The surface this nanobody covers on the DNA sulfur modification protein DndE is mostly helical: a patch of leucines and aromatic side chains, with polar and charged residues alongside. All the structures and binding effects here are computed predictions, not measurements.

The target sequence is: MKLQRLRVCEEVDLRLRTLKARTGLTPNLLCRLGFCLSLNDPTPPDPDQYPEDSQREINRYTLTGPWDSLFVALLKERCYQDGFGEDELDSHFRAHVNRGVLILYKQVRELEDLARLV

The starting nanobody, numbered sequentially along its chain rather than by an antibody scheme, is: EVQLVESGGGLVQAGGSLRLFCAASGFTVSKYYMAWLRQAPGKRREWVAMILRSGESVYADSVKDRFTISRDNAKNTVSLQMNSLKPEDTAIYFCAADKYTITPGFLQFDHWGQGTQVTVSS

A model of the two together, with the target as the first chain:
Amino acid sequence: MKLQRLRVCEEVDLRLRTLKARTGLTPNLLCRLGFCLSLNDPTPPDPDQYPEDSQREINRYTLTGPWDSLFVALLKERCYQDGFGEDELDSHFRAHVNRGVLILYKQVRELEDLARLV
Amino acid sequence: EVQLVESGGGLVQAGGSLRLFCAASGFTVSKYYMAWLRQAPGKRREWVAMILRSGESVYADSVKDRFTISRDNAKNTVSLQMNSLKPEDTAIYFCAADKYTITPGFLQFDHWGQGTQVTVSS
């Protein structure tokens, strides 16, 4: 995986601001949580639904933190299960981040709601 | 009932080696994400290694090239070979399992063993 940073779509940028207000968590941590929730959703996300059309840029290594190798391995396994190749890892990383934030937005109204998700 | 039982912990000198075992019952290890985590006194629990359902292994940077996670499907066990041990490897080591992808920073696995103590002396 060669991706170093990504821009989220406009809707996800809006939802990240709302989620930060609800929880006090940073956009990078919210994206981290969303990515993991998206990996557990049985439906593969469609990267074409999440254009990089916002001003919000997320640094990959800030998102993944000390677990970058684990995030990459989990993504590779998910892409393999979904029938996608390693040349599609970057686009699917972005898709899972965007879709994951939307999943998180629907399920979290305040910080304590996170205990039910994990 | 799902159970994970660790063994093989002990006292070892720096530079030495130790092999931990995790015996699983109630499920098939190859159908689960299997992991080793550790917790040193006064510190947060951290992941050490994971073996994916595909058989691919992944490691925390602090143990990469020194530790090897392995799975024995016939014995339904997972093991952790620990080489070139350092005092900072001293911790309680836990075997953990989950059928679903976990959030690494939250370390929420459905099933945990009791832990086995590893102490590395100077």

At the outset, the binder's framework Trp47 and CDR2 lie over target Trp67, Leu70, Ala73 and Leu74, while Tyr33 of CDR1 and Arg53 of CDR2 engage target Glu77. CDR3 reaches the target helix bearing Cys36 and Asn40. Each mutant is made from, and compared with, the best design so far, the parent sequence.

The first mutant, p.Gly105Tyr/p.Phe106Asp in CDR3, is a predicted regression from the parent sequence. Gly105 had grazed target Trp67, and Phe106 rested on target Leu33. The mutant cannot be placed reliably, so crowding by tyrosine or a misplaced charge on aspartate is only conjecture.

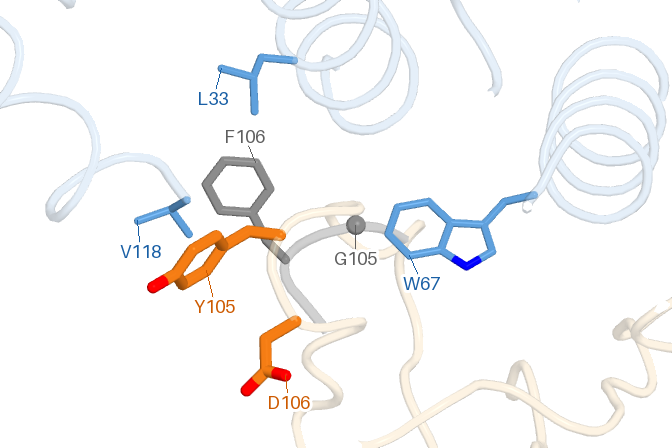
The p.Gly105Tyr/p.Phe106Asp edits, with old side chains in gray, new ones in orange, and target Leu33, Trp67 and Val118 in blue. The close-ups each come from a single predicted structure, whose polar contacts are dashed; the description keeps to bonds found in a majority of the models.

As a result of p.Arg53Pro/p.Ile102Leu, predicted affinity increases, and both edits are kept. Proline merely leans on target Glu77 where arginine made a salt bridge, but the pose shifts and binder Ser54 gains a hydrogen bond to that glutamate as Tyr33 loses its own. In CDR3, Ile102 hardly reached target Cys36, whereas leucine settles on target Leu70 and Leu74, plausibly burying more hydrophobic surface.

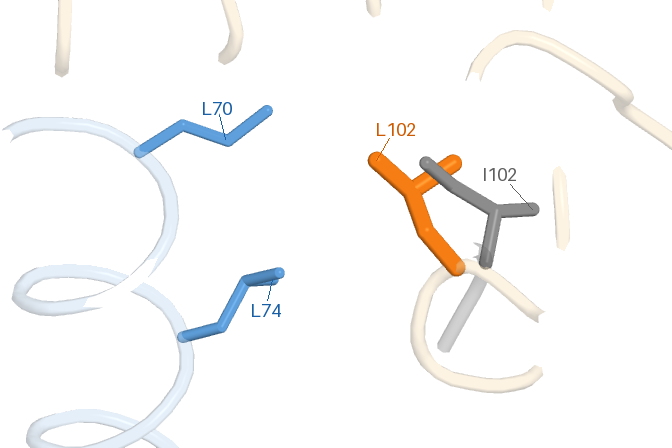
The p.Ile102Leu edit beside target Leu70 and Leu74.

When introduced into this binder, p.Tyr100Asn/p.Thr103Arg improves modelled binding, giving a new parent sequence. Both CDR3 positions only skim the target near Asn40, before and after, and binder Thr101 loses a hydrogen bond to that residue. The contacts do not explain the gain.

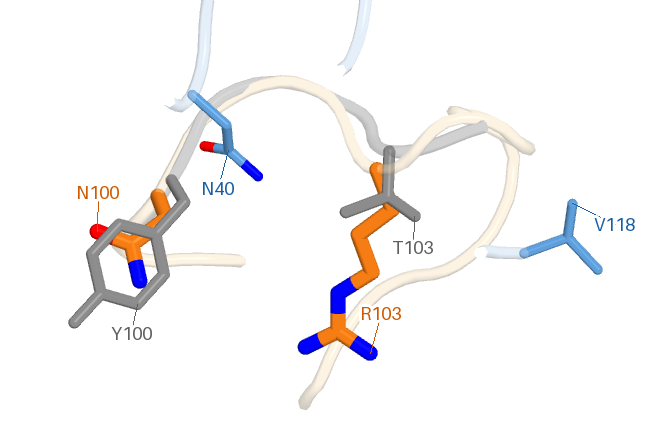
The p.Tyr100Asn/p.Thr103Arg edits with target Asn40 and Val118.

Once p.Ser54Arg/p.Asn100Thr is introduced, the binder is predicted to be neither tighter nor weaker, so the parent sequence stands. Arg54 keeps the backbone hydrogen bond to target Glu77 but exchanges serine's side-chain bond for contact with target Tyr80, perhaps an even trade. Position 100 stays peripheral.

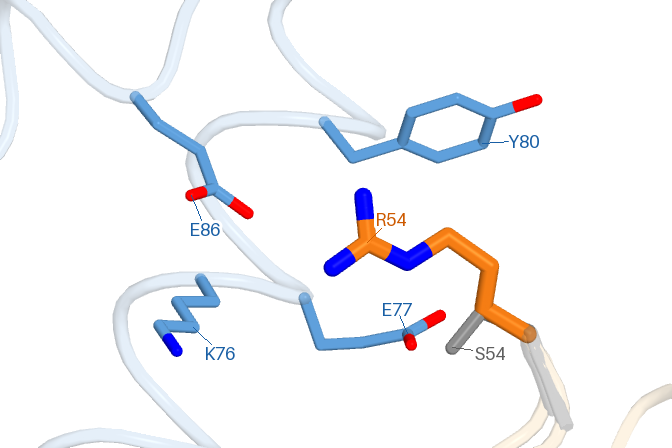
The p.Ser54Arg edit near target Lys76, Glu77, Tyr80 and Glu86.

Under p.Pro53Arg/p.Phe106Leu, computed affinity moves downward, and the mutant is dropped. Arg53 recovers its salt bridge to target Glu77 and binder Tyr33 its hydrogen bond, though Ser54 loses one. Phe106 had come to cover target Trp67, Leu70 and Phe71; leucine leaves Leu70 and meets target Arg32. These mixed changes point to no clear cause.

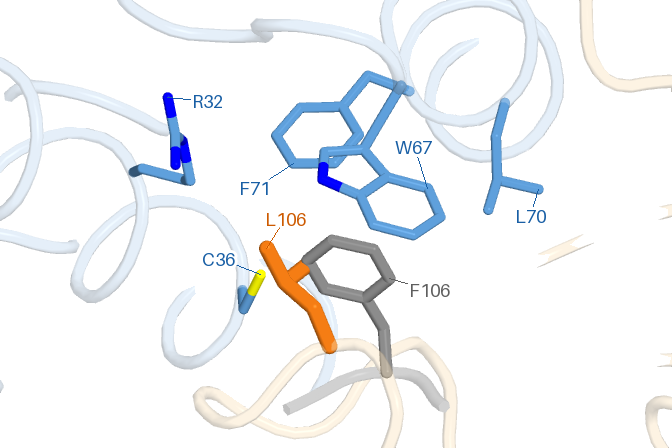
The p.Phe106Leu edit among target Arg32, Trp67, Leu70 and Phe71.

The mutant p.Glu56Ile/p.Phe106Ile is a predicted improvement and becomes the parent sequence. In CDR2, a salt bridge to target Lys76 gives way to nonpolar contact with that lysine, and binder Leu52 picks up target Leu74. Ile106 keeps target Trp67 and Phe71 but, like leucine, lets go of Leu70, which hints that the gain may come from position 56.

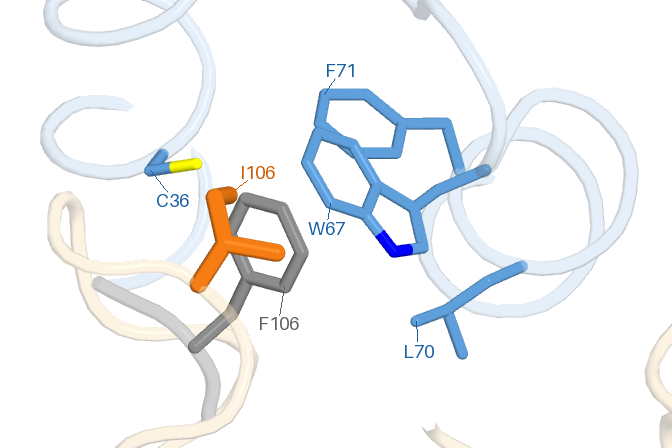
The p.Phe106Ile edit with target Cys36, Trp67, Leu70 and Phe71.

As a result of p.Pro53Arg/p.Pro104Ala, modelled affinity increases, and both edits carry forward. Proline's contact with target Glu77 becomes a backbone hydrogen bond at Arg53, and binder Tyr33 bonds to the glutamate again. In CDR3, Pro104 lay against target Cys36 and Leu37, while alanine just brushes target Leu70. Arginine's return also accompanied a loss earlier, so context seems to matter, perhaps through a less constrained CDR3.

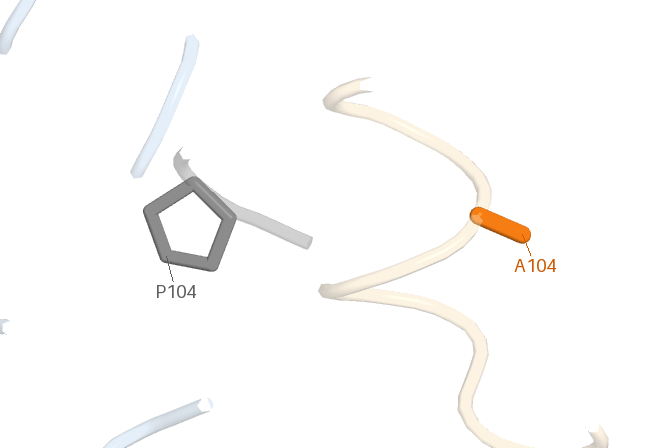
The p.Pro104Ala edit, with the old binder laid onto the new pose and no target residue near enough to draw.

Introducing p.Val58Ala/p.Thr101Val improves predicted binding, and this mutant takes over as the parent sequence. In CDR2, Ala58 keeps target Leu70 but releases Ser69 and Ala73, while binder Ile56 spreads onto target Ala73 and Tyr80, possibly using the vacated room. Val101 stays on target Leu39 and replaces threonine's hydrogen bonds to Asn40 with packing. Either edit could be responsible.

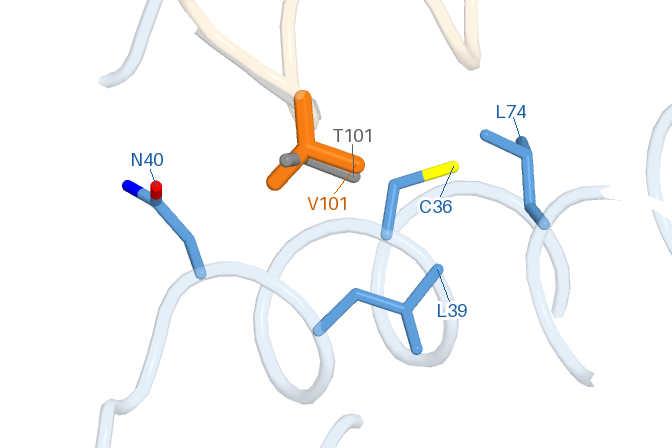
The p.Thr101Val edit beside target Cys36, Leu39, Asn40 and Leu74.

Once p.Tyr33Arg/p.Gly105Ile is introduced, the nanobody becomes a far weaker binder in the prediction, and the edits are discarded. Tyr33 both lay against target Glu77 and hydrogen-bonded to it; arginine lies on target Leu74 instead. Ile105 reaches target Trp67 and Phe71, but binder Val101 and Leu102 come off target Asn40, as though the added bulk displaces the loop.

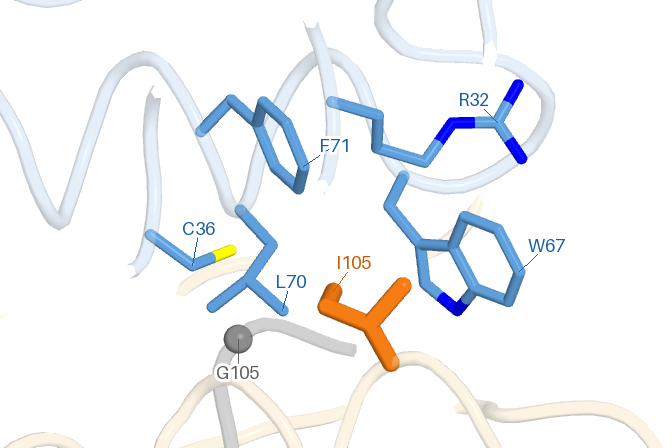
The p.Gly105Ile edit near target Trp67, Leu70 and Phe71, with the old binder laid onto the new pose.

Under p.Tyr33Trp/p.Leu52Ile, expected affinity falls steeply, so the parent sequence stays. Tryptophan, lacking the hydroxyl, leaves target Glu77 for Leu74. Ile52 keeps target Glu77 but loses leucine's hold on Ala73 and Leu74. Binder Arg53 and Ser54 also lose their backbone bonds to the glutamate, suggesting that the whole network around it is disturbed.

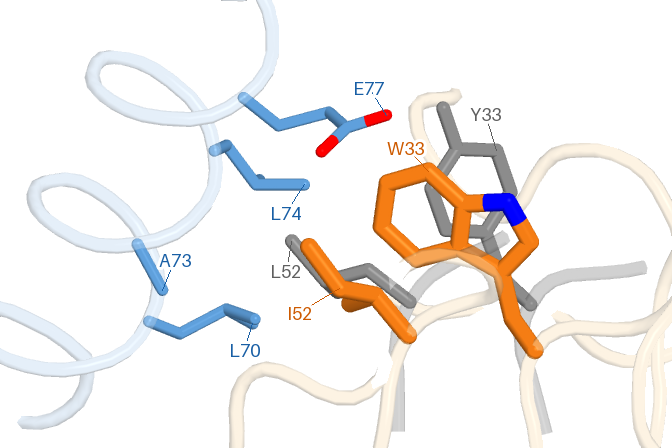
The p.Tyr33Trp/p.Leu52Ile edits with target Leu70, Ala73, Leu74 and Glu77.

The mutant p.Tyr33Arg/p.Arg103Leu is a large predicted regression and is set aside. This time Arg33 forms a salt bridge with target Glu77, yet that does not rescue the mutant. Position 103 moves from target Val118 to target Leu33, and binder Val101, Leu102 and Leu107 all shed contacts, so a loosened CDR3 may share the blame.

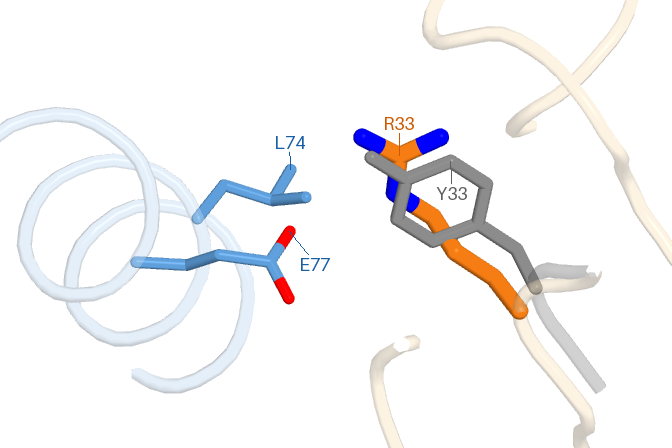
The p.Tyr33Arg edit beside target Leu74 and Glu77.

As a result of p.Leu102Ala/p.Gly105Trp, computed affinity decreases sharply, and neither edit is kept. Leu102 by now nestles among target Cys36, Leu37, Asn40 and Val118, a site alanine is too short to fill. Tryptophan covers far more than glycine did, including target Leu29, Leu33, Trp67 and Phe71, but that breadth apparently does not compensate.

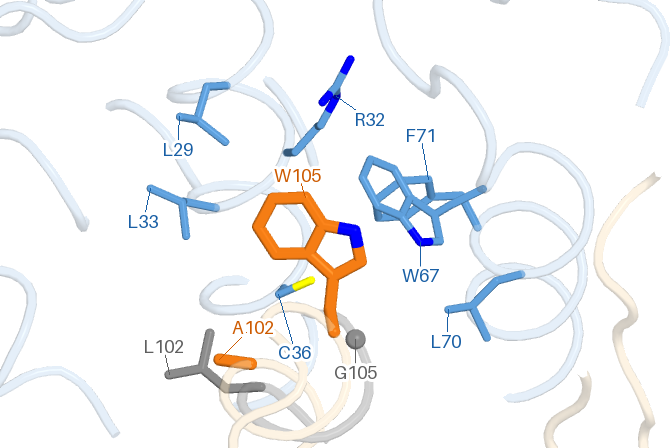
The p.Leu102Ala/p.Gly105Trp edits among target Leu29, Arg32, Leu33, Cys36, Trp67 and Phe71.

When introduced into this binder, p.Asn100Ser/p.Gly105Ile severely impairs predicted binding and is rejected. Serine gives up only a glancing contact with target Asn40. Ile105 presses on target Cys36, Phe71 and Leu74, which glycine only skimmed, while binder Leu102 loses target Asn40 and Val118. Bulk at 105 looks the likelier culprit.

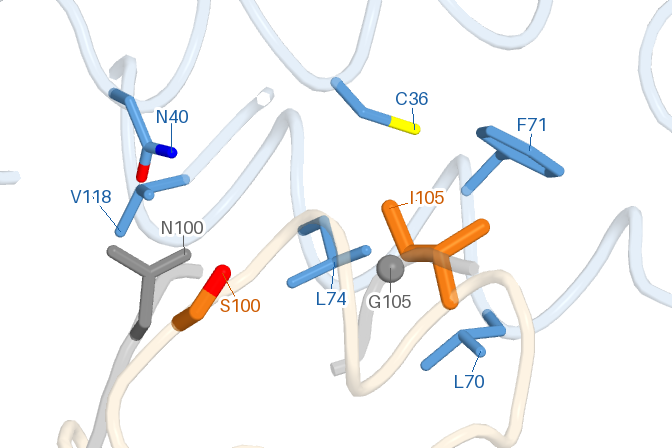
The p.Asn100Ser/p.Gly105Ile edits with target Cys36, Asn40, Phe71, Leu74 and Val118.

With p.Met50Tyr/p.Ile56Val in place, the binder is modelled as much weaker, leaving the parent sequence unchanged. CDR2 position 50 sits on target Leu70 with either side chain. Ile56 spanned target Ala73, Lys76, Glu77 and Tyr80, whereas valine scarcely reaches Ala73. That lost cover is a plausible cause, though the tyrosine may also fit poorly.

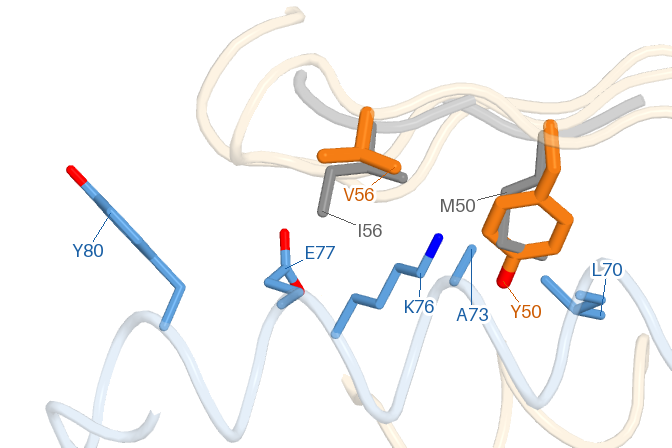
The p.Met50Tyr/p.Ile56Val edits along target Leu70, Ala73, Lys76, Glu77 and Tyr80.

Under p.Gly105Ala/p.Ile106Pro, predicted affinity moves far downward, and the mutant goes no further. Alanine firms up glycine's faint contact with target Cys36, proline loses isoleucine's now marginal contacts, and binder Tyr33 no longer lies against target Glu77. Such modest changes suggest a backbone effect, since both edits restrict the shapes CDR3 can take.

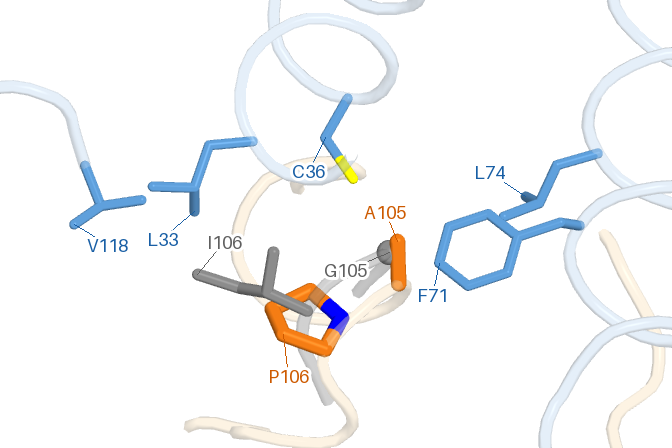
The p.Gly105Ala/p.Ile106Pro edits near target Leu33, Cys36, Phe71, Leu74 and Val118.

The mutant p.Leu52Ile/p.Asn100Gln is a computed regression from the parent sequence, which is retained. Ile52 meets the same target residues as leucine, Ala73, Leu74 and Glu77, and Gln100 drifts off target Asn40. Binder Tyr33 and Ile56 lose some packing, so isoleucine's branching close to the backbone may unsettle its neighbours.

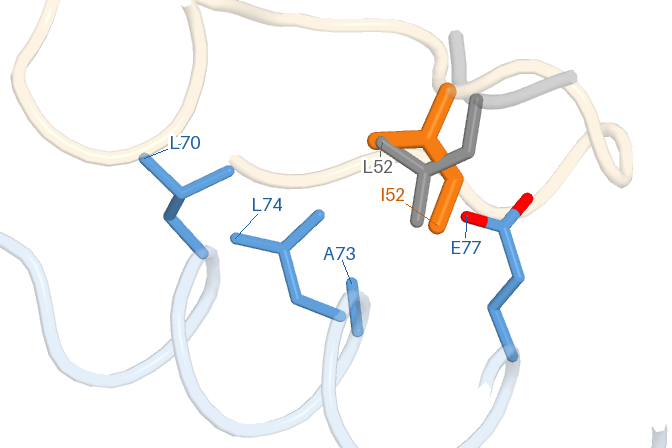
The p.Leu52Ile edit over target Leu70, Ala73, Leu74 and Glu77.

As a result of p.Ser54His/p.Ala104Val, expected affinity decreases, and the edits are dropped. Histidine reaches target Tyr80 and Gln81 but gives up serine's side-chain hydrogen bond to Glu77. Valine, like alanine, only grazes target Leu70. Binder Arg53 gains a salt bridge, but lost packing at Ile56, Ala58 and Leu102 may outweigh it.

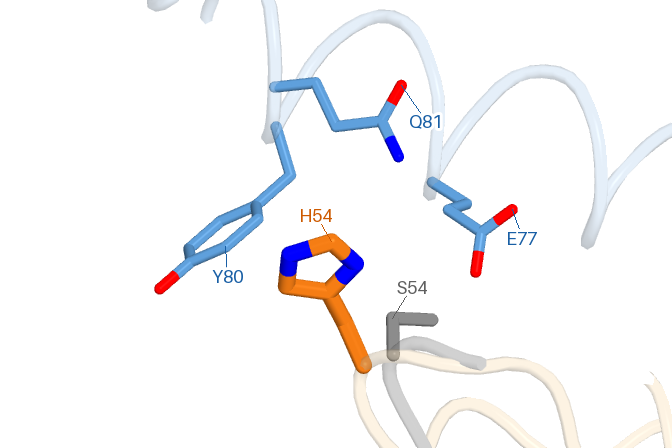
The p.Ser54His edit beside target Glu77, Tyr80 and Gln81.

Introducing p.Ile56Gln/p.Asn100Leu impairs modelled binding, so the parent sequence remains. Glutamine retains target Lys76 but loses Ala73, Glu77 and Tyr80, and Leu100 forfeits a faint contact with target Asn40. This again suggests that isoleucine's nonpolar bulk suits that face of the helix.

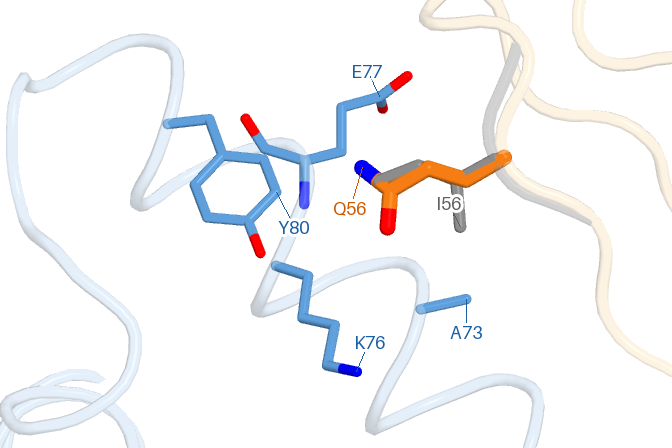
The p.Ile56Gln edit with target Ala73, Lys76, Glu77 and Tyr80.

Once p.Val101Ala/p.Asp110Ala is introduced, the binder is predicted to be about as tight as before, and the edits are not adopted. Ala101 still rests on target Leu39 and swaps packing against Asn40 for a backbone hydrogen bond, which may offset its smaller size. CDR3 position 110 makes no lasting contact either way.

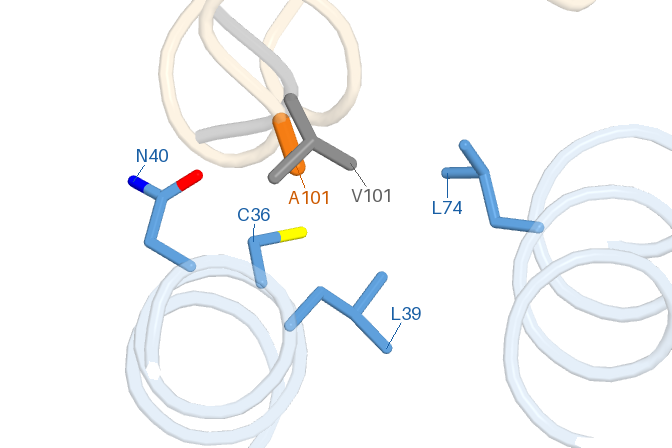
The p.Val101Ala edit near target Cys36, Leu39, Asn40 and Leu74.

The best design overall is therefore the parent sequence established by p.Val58Ala/p.Thr101Val. It differs from the start by p.Glu56Ile/p.Val58Ala/p.Tyr100Asn/p.Thr101Val/p.Ile102Leu/p.Thr103Arg/p.Pro104Ala/p.Phe106Ile and is predicted to bind far better, with a confidently modelled interface.

Its sequence is: EVQLVESGGGLVQAGGSLRLFCAASGFTVSKYYMAWLRQAPGKRREWVAMILRSGISAYADSVKDRFTISRDNAKNTVSLQMNSLKPEDTAIYFCAADKNVLRAGILQFDHWGQGTQVTVSS

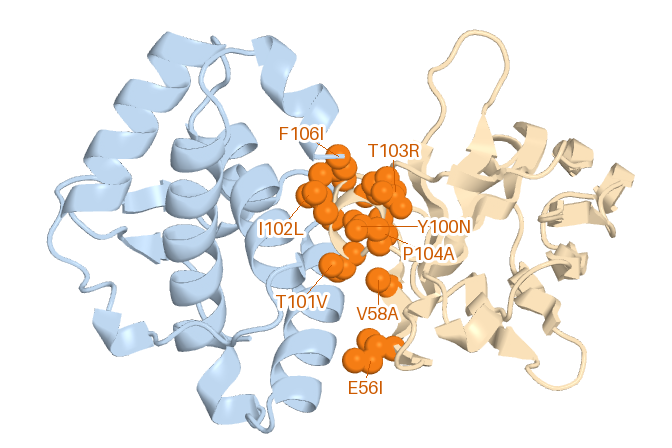
The final complex, with the target in pale blue, the binder in pale orange, and side chains that differ from the start as orange spheres.

Because the edits came in pairs, the preferences of single positions are inferences. The predictions favor nonpolar cover along the target helix from Leu70 to Tyr80, supplied by binder Trp47, Met50, Leu52 and Ile56, with a small Ala58 alongside. They favor surrounding target Glu77 with hydrogen bonds, here from binder Tyr33, Arg53 and Ser54; a salt bridge there brings no consistent benefit. In CDR3 they favor a leucine at 102 against target Cys36, Leu37, Asn40 and Val118, a small residue at 101 on target Leu39, and glycine at 105, while binder Arg103 rests on target Val118 and binder Leu107 on target Trp67 and Leu70. They argue against any side chain at binder position 105, arginine or tryptophan at 33, isoleucine at 52, and a shorter or polar residue at 56. Above all, they disfavor new contacts won by dislodging residues that already fit.